The surface that this nanobody covered was mostly helical, with an exposed phenylalanine among charged side chains and a short loop near the end of the chain. It belonged to a helix-turn-helix domain-containing protein from Hyphomicrobiales.

The target sequence: MKPVPMLPDEIIRIKEAAFRAGVCVRTIRRWNQVHAIGRQSGAGAPLQISAIALEMVMEGDIAALERLRLNDRMHPDVRRYIDRVGVPL

The starting nanobody: QVQLQESGGGLVQPGGSLRLSCAASGSSISNFIVGWYRQAPGKQRELVAAIDSGGRTLYADSVKGRFTISRDNAKNTVYLQMNSLKPEDTAVYYCTAYDKSIRQYYWGQGTQVTVSS

In silico complex, binder last:
């Protein structure tokens, strides 16, 4: 399964993801194994997690997640998550 | 809807202190996760500090021991106490609030902090 595409402003680290979701780091790792919501930019690099995909997983919206994986960011079902997360700029 | 207004930014010398405030209006943020992010020119935005409704905190390693996040639910306000400031702390600081019940983030407009001799 391909990792979801991410813009720089959407990337969060695993501790922040766990904090936002109210779960332990092991749960975030499990979600990444199942849904590929994160990536590593190189050997030894920290796991980069999509804040957008994290919200989709927490809501159980697998259809929106698969649209995001295809980089279909203009679709309303994806836009509503992007707008909810709201990135300054 | 919640609106966030930051204040307390400015110019300060290295080693100095500033206290940022983030006043929320529109509804109570007492049950929200609230926090501070910062963005320096040419850099990605980074988490500085966050505090949940139970008082649990998360800090970036670069600010641990120097910065303290707190909240005053009676005033619907979040604070960031910044001590021992360094030139690398220079950035625009953004307040955020996250309503878990509707999975909605709110962001302030940002306040400039400049640490310069």
């Amino acid at each position: 399964m391909k990792p979801v595409p991410m813009l720089p402003d959407e990337i969060i680290r695993i501790k922040e993801a766990a904090f936002r979701a109210g779960v332990c780091v092991r749960t975030i790792r499990r979600w990444n194994q199942v849904h590929a919501i994160g990536r590593q930019s190189g050997a030894g690099a920290p796991l980069q997690i999509s804040a957008i995909a994290l919200e989709m997983v927490m809501e159980g919206d697998i259809a929106a997640l698969e649209r995001l994986r295809l980089n279909d960011r203009m679709h309303p079902d994806v836009r509503r998550y992007i707008d909810r997360v709201g990135v300054p700029l | 809807q919640v609106q966030l207004q930051e204040s307390g930014g400015g110019l300060v010398q290295p080693g100095g202190s500033l206290r940022l405030s983030c006043a929320a209006s529109g509804s109570s943020i007492s049950n929200f996760i609230v926090g501070w992010y910062r963005q320096a020119p040419g850099k990605q935005r980074e988490l500085v500090a966050a505090i949940d409704s139970g008082g649990r905190t998360l800090y970036a390693d670069s600010v641990k021991g120097r910065f303290t996040i707190s909240r005053d639910n009676a005033k619907n306000t979040v604070y960031l106490q910044m001590n021992s400031l360094k030139p690398e702390d220079t950035a625009v600081y953004y307040c955020t609030a996250y309503d878990k019940s509707i999975r909605q983030y709110y962001w302030g407009q940002g306040t400039q902090v400049t640490v310069s001799s």

Every structure and every effect on binding here came from computation, not experiment. Numbering is sequential along each chain, with no antibody scheme.

At the start, the binder's CDR1 and CDR2 gathered around target F19, its framework met target E16 and R20, and its CDR3 reached target E55, M58, E59 and R84.

## Design 1: I33L and A50L

On this prediction, I33L with A50L would make binding weaker. Both binder positions still lay against target F19, and position 33 still met target R20. Binder Q104 stopped packing against target R84, but neither swap could be singled out. The starting design stayed.

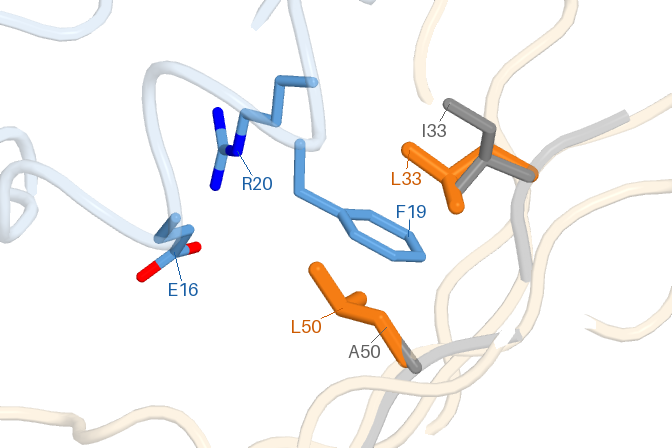
I33L and A50L beside target E16, F19 and R20, with old side chains gray, new ones orange and target residues blue. In every panel, a dashed line is a polar contact in that particular model; some don't hold up in repeat predictions, and the text doesn't count them.

## Design 2: D52F, Q104R and Y105F

The D52F, Q104R and Y105F variant was predicted to bind far less avidly than the starting design. It could not be placed reliably, so its contacts were unknown. Phenylalanine lacks the hydroxyl with which binder Y105 had hydrogen-bonded to target R20 and E55, one possible cost among three swaps.

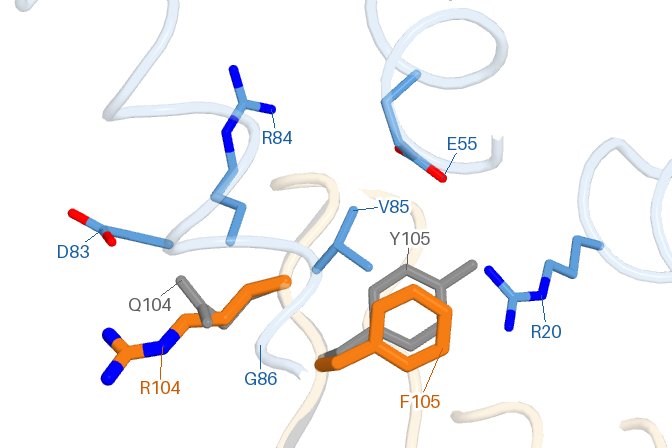
Y105F and Q104R laid onto the earlier pose, near target R20, E55 and R84.

## Design 3: R103A

Per the model, binding after R103A moved downward. Binder R103 had formed a salt bridge with target E59, hydrogen-bonded to the backbone of target M58, and rested against both and target R84. Alanine only grazed this patch, suggesting that reach and charge mattered.

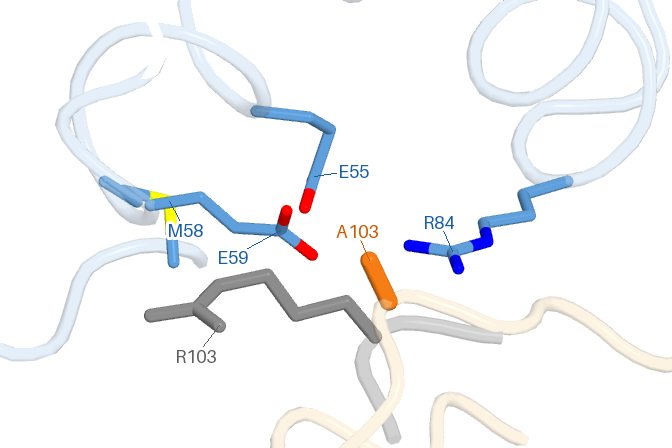
R103A with target E55, M58, E59 and R84.

## Design 4: R103K

R103K was predicted to make binding weaker. Lysine kept the charge but engaged only target R84, losing target M58 and E59. Arginine's broad guanidinium group apparently offered something that charge alone did not.

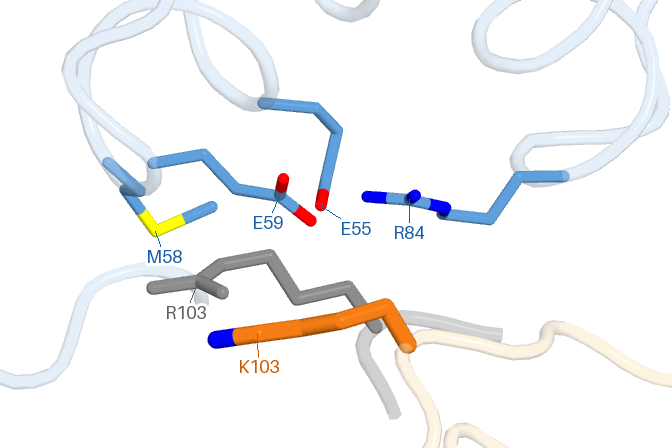
R103K with target E55, M58, E59 and R84.

## Design 5: A50L, D52S and T57W

The A50L, D52S and T57W variant was predicted to bind more avidly than the starting design. As before, binder positions 50 and 52 pressed on target F19, while 57 hardly reached it. More hydrocarbon and less charge beside an aromatic ring may have helped, though no swap was isolated. All three were carried forward.

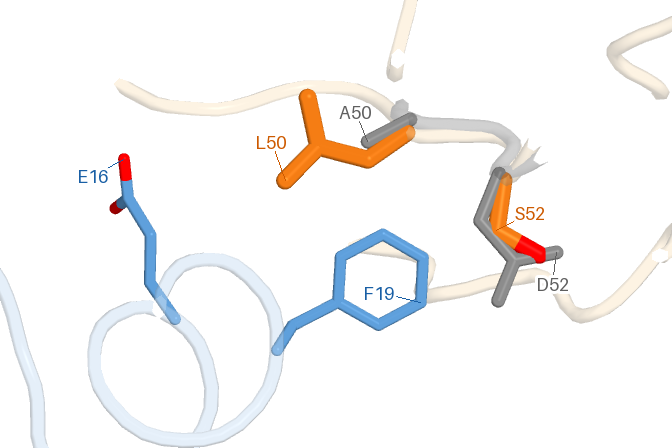
A50L and D52S beside target E16 and F19.

## Design 6: I33L and I51L

Modelled binding after I33L and I51L moved upward from the best design so far, and both were kept. Binder position 33 stayed against target F19 and position 51 stayed marginal, so the contacts did not explain the gain. I33L had also been part of the setback in design 1, in different company.

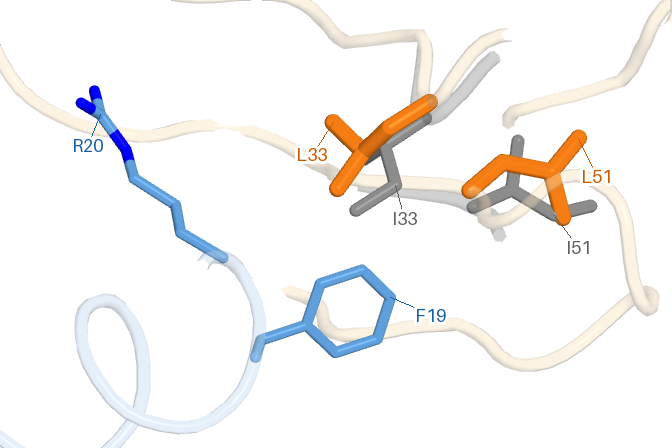
I33L and I51L beside target F19 and R20.

## Design 7: L50A

On this prediction, reverting with L50A would weaken binding. Alanine still touched target F19, but binder S52 lost that ring and binder W107 lost target P88. This single swap showed that leucine was favored in this background, probably because it filled the space better.

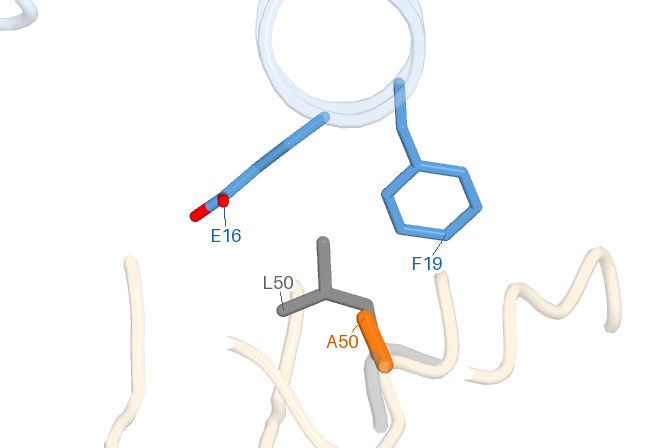
L50A beside target E16 and F19.

## Design 8: L50A, L51S and Y105N

With L50A, L51S and Y105N, the nanobody was expected to bind far less avidly than the best design so far. Binder N105 kept the backbone pairing with target R84 but lost the tyrosine's packing against target R20 and R84. Aromatic rings suit arginine's flat face, although L50A, already unfavorable alone, and L51S could have shared the blame.

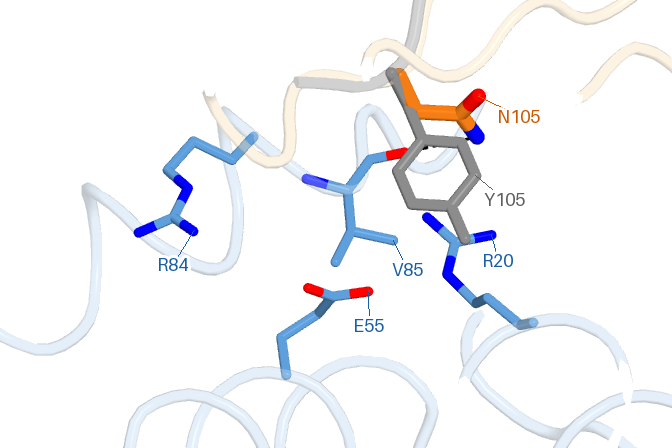
Y105N with target R20, E55, R84 and V85.

## Design 9: L58V

Per the model, binding after L58V fell sharply. Binder L58 had spanned target K15 and F19, whereas valine reached only the phenylalanine. One carbon shorter, it presumably missed the hydrocarbon stem of the lysine.

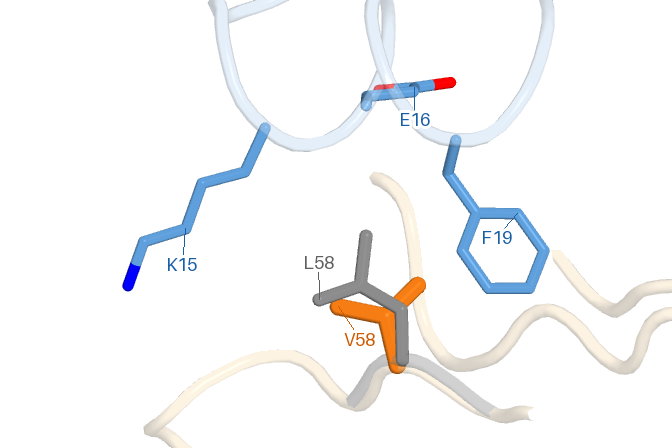
L58V with target K15, E16 and F19.

## Design 10: I102T

I102T was predicted to leave binding about the same. Binder position 102 hydrogen-bonded to target R84 through its backbone, which either residue could supply. Binder R45 gained a hydrogen bond to the backbone of target D9 without evident benefit, and the swap was not kept.

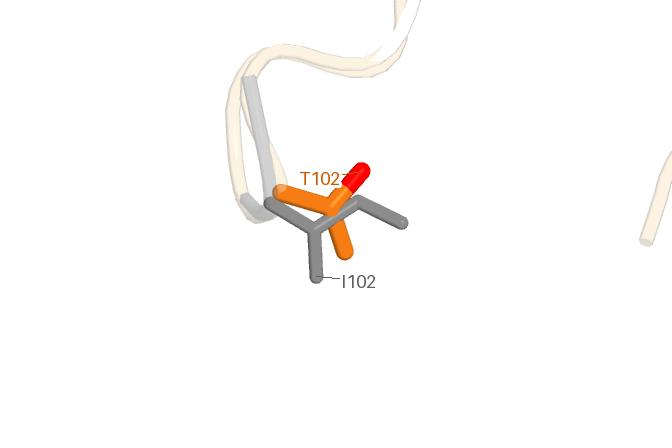
I102T, with no target residue close enough to be drawn.

## Design 11: R103P and Y105L

The R103P and Y105L variant was predicted to bind less avidly than the best design so far. Binder R103 by now formed its salt bridge with target E55, and proline gave that up, touching only target R84. Binder L105 kept the backbone pairing but no longer lay against target R20 or R84. Either loss could have mattered.

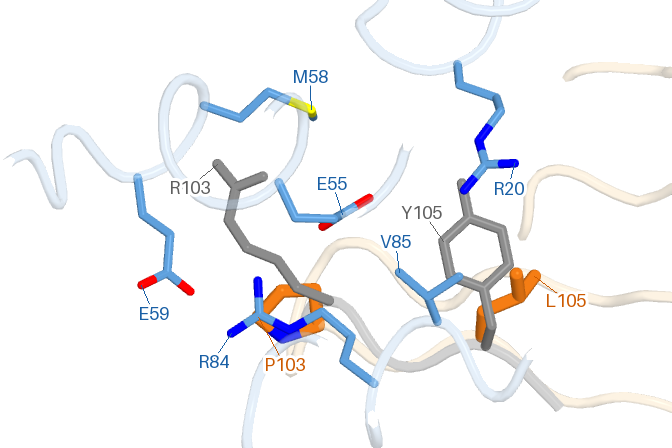
Y105L and R103P with target R20, E55, M58 and R84.

## Design 12: L50V, W57N and Q104Y

Computed binding after L50V, W57N and Q104Y moved far downward. The first two swaps left contacts with target F19 much as they were. Binder Y104 still leaned on target R84 but lost glutamine's hydrogen bond to its backbone, a plausible contributor that was not tested alone.

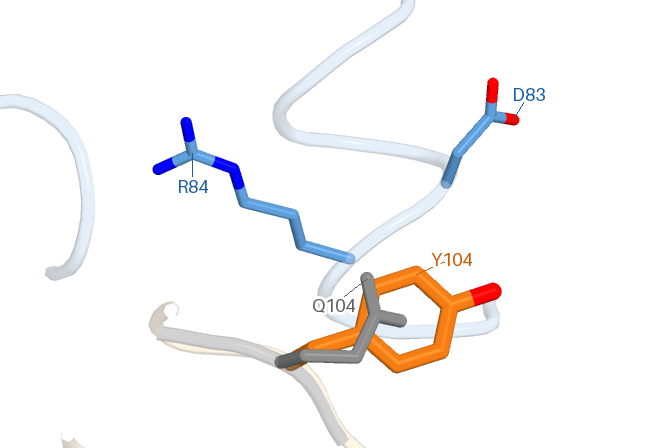
Q104Y beside target D83 and R84.

## Design 13: Y98F

On this prediction, Y98F would make binding stronger. Removing the hydroxyl cost a hydrogen bond to target E55, yet binder R103 gained one to the backbone of target R20, and binder Q104 gained one to the backbone of target D83. CDR3 may have settled more favorably without it. The swap was carried forward.

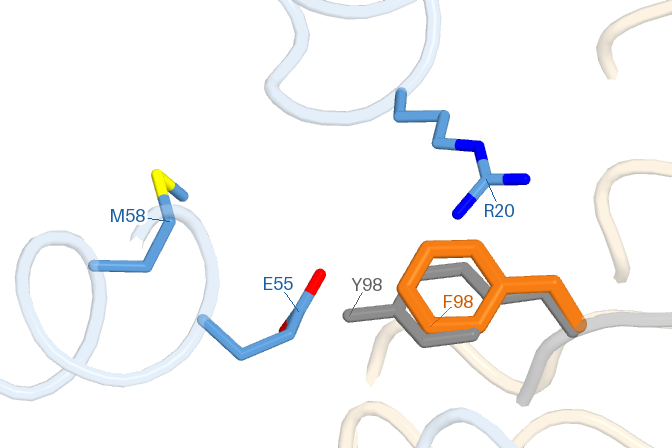
Y98F with target R20, E55 and M58.

## Design 14: R103Y and Q104W

The R103Y and Q104W variant was expected to bind far less avidly than the best design so far. No dependable arrangement of the complex emerged. The old pair had supplied a salt bridge to target E55 and hydrogen bonds to the target backbone, which bulky aromatics probably could not reproduce.

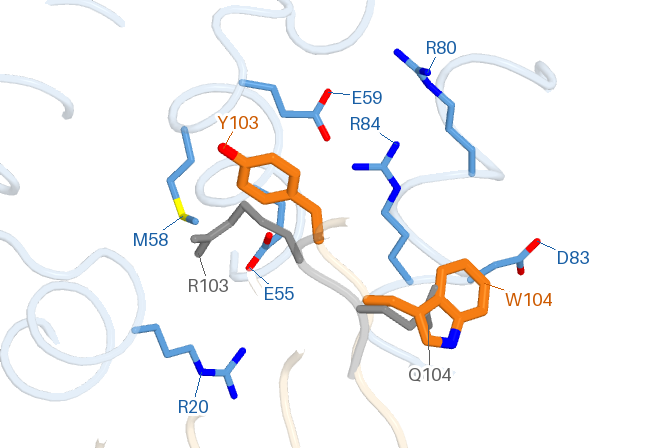
R103Y and Q104W with target R20, E55, D83 and R84.

## Design 15: F32Y and F98N

Per the model, binding after F32Y and F98N moved upward, and both were kept. Neither new residue held a steady contact with the target, and binder F98 had only brushed target R20 and E55. Binder R103 gained packing against target R84, so the benefit may have been indirect.

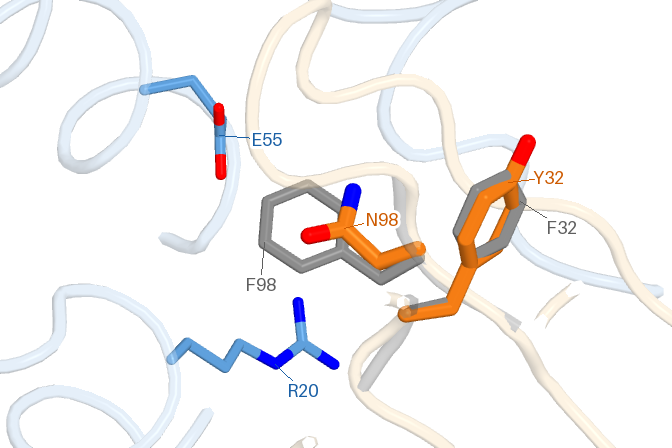
F98N and F32Y with target R20 and E55.

## Design 16: L58N

L58N was predicted to make binding much weaker. Binder L58 had covered target K15, E16 and F19, while asparagine retained only the last. It is close to leucine in size but polar, suggesting that this spot needed a nonpolar surface as well as reach.

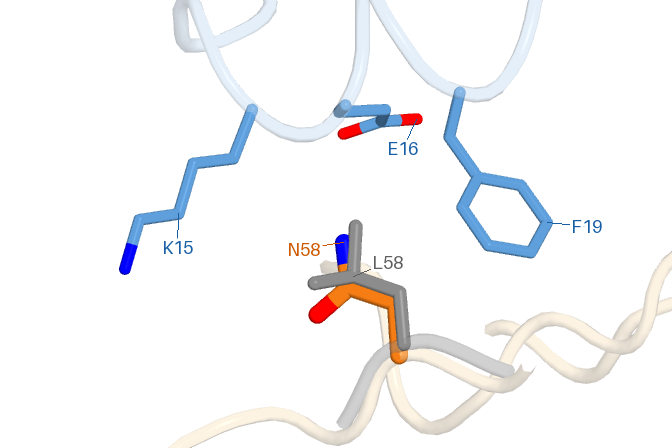
L58N with target K15, E16 and F19.

## Design 17: L33E and Q104D

With L33E and Q104D, the nanobody was expected to bind far less avidly than the best design so far. Binder E33 put a charge against target F19, and the shorter binder D104 lost the hydrogen bonds to the backbone of target D83 and R84. Both were plausible costs, since burying a carboxylate is unfavorable and aspartate lacks glutamine's amide donor.

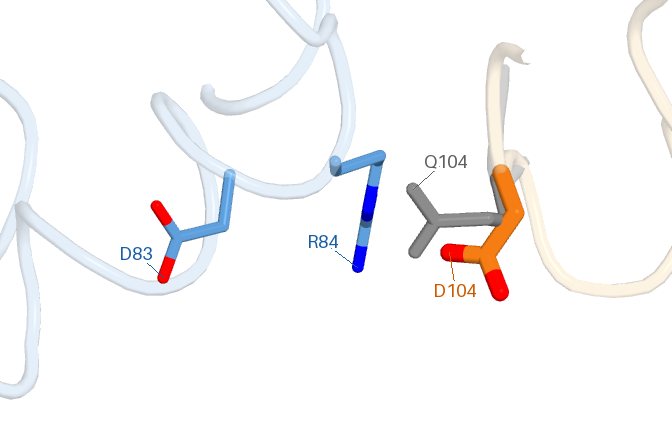
Q104D beside target D83 and R84.

## Design 18: L58P

Modelled binding after L58P dropped steeply. Proline kept none of leucine's contacts with target K15, E16 and F19, and the whole binder shifted, losing packing at target P8 and R84. Its rigid ring may have distorted the binder's strand.

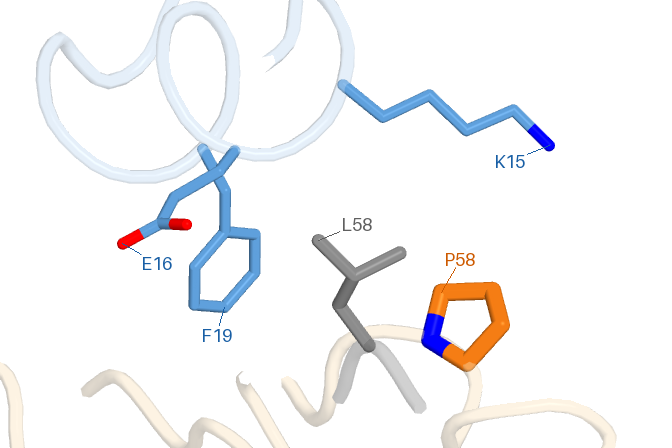
L58P with target K15, E16 and F19.

## The final design

Design 15 was the best overall, with a confidently modelled interface and predicted binding far better than at the start. It carried F32Y, I33L, A50L, I51L, D52S, T57W and Y98N.

Its sequence: QVQLQESGGGLVQPGGSLRLSCAASGSSISNYLVGWYRQAPGKQRELVALLSSGGRWLYADSVKGRFTISRDNAKNTVYLQMNSLKPEDTAVYYCTANDKSIRQYYWGQGTQVTVSS

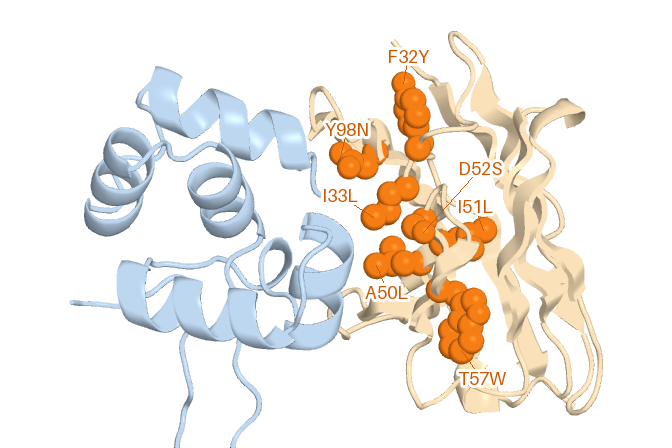
The final complex, with the target pale blue, the binder pale orange and side chains that differ from the start as orange spheres.

## What this target wanted

The predictions favored a largely nonpolar cradle around target F19, built from binder L33, L50 and L58 with a small, neutral S52. Leucine beat alanine at binder position 50, and position 58 was especially demanding: shorter, polar and proline replacements all carried large predicted costs.

In the binder's CDR3, they favored arginine at 103 for the acidic patch at target E55 and E59, glutamine at 104 to hydrogen-bond to the target backbone, and tyrosine at 105 against target R20 and R84. The evidence for 104 and 105 came only from combined swaps. Binder Y37, L47 and W107 added framework contacts but were never varied.

The changes to avoid, on these predictions, were those that trimmed the leucines at binder positions 50 and 58 or replaced the side chains at 103 to 105. Not every hydrogen bond needed preserving, however, since modelled binding improved when binder Y98 gave up its bond to target E55.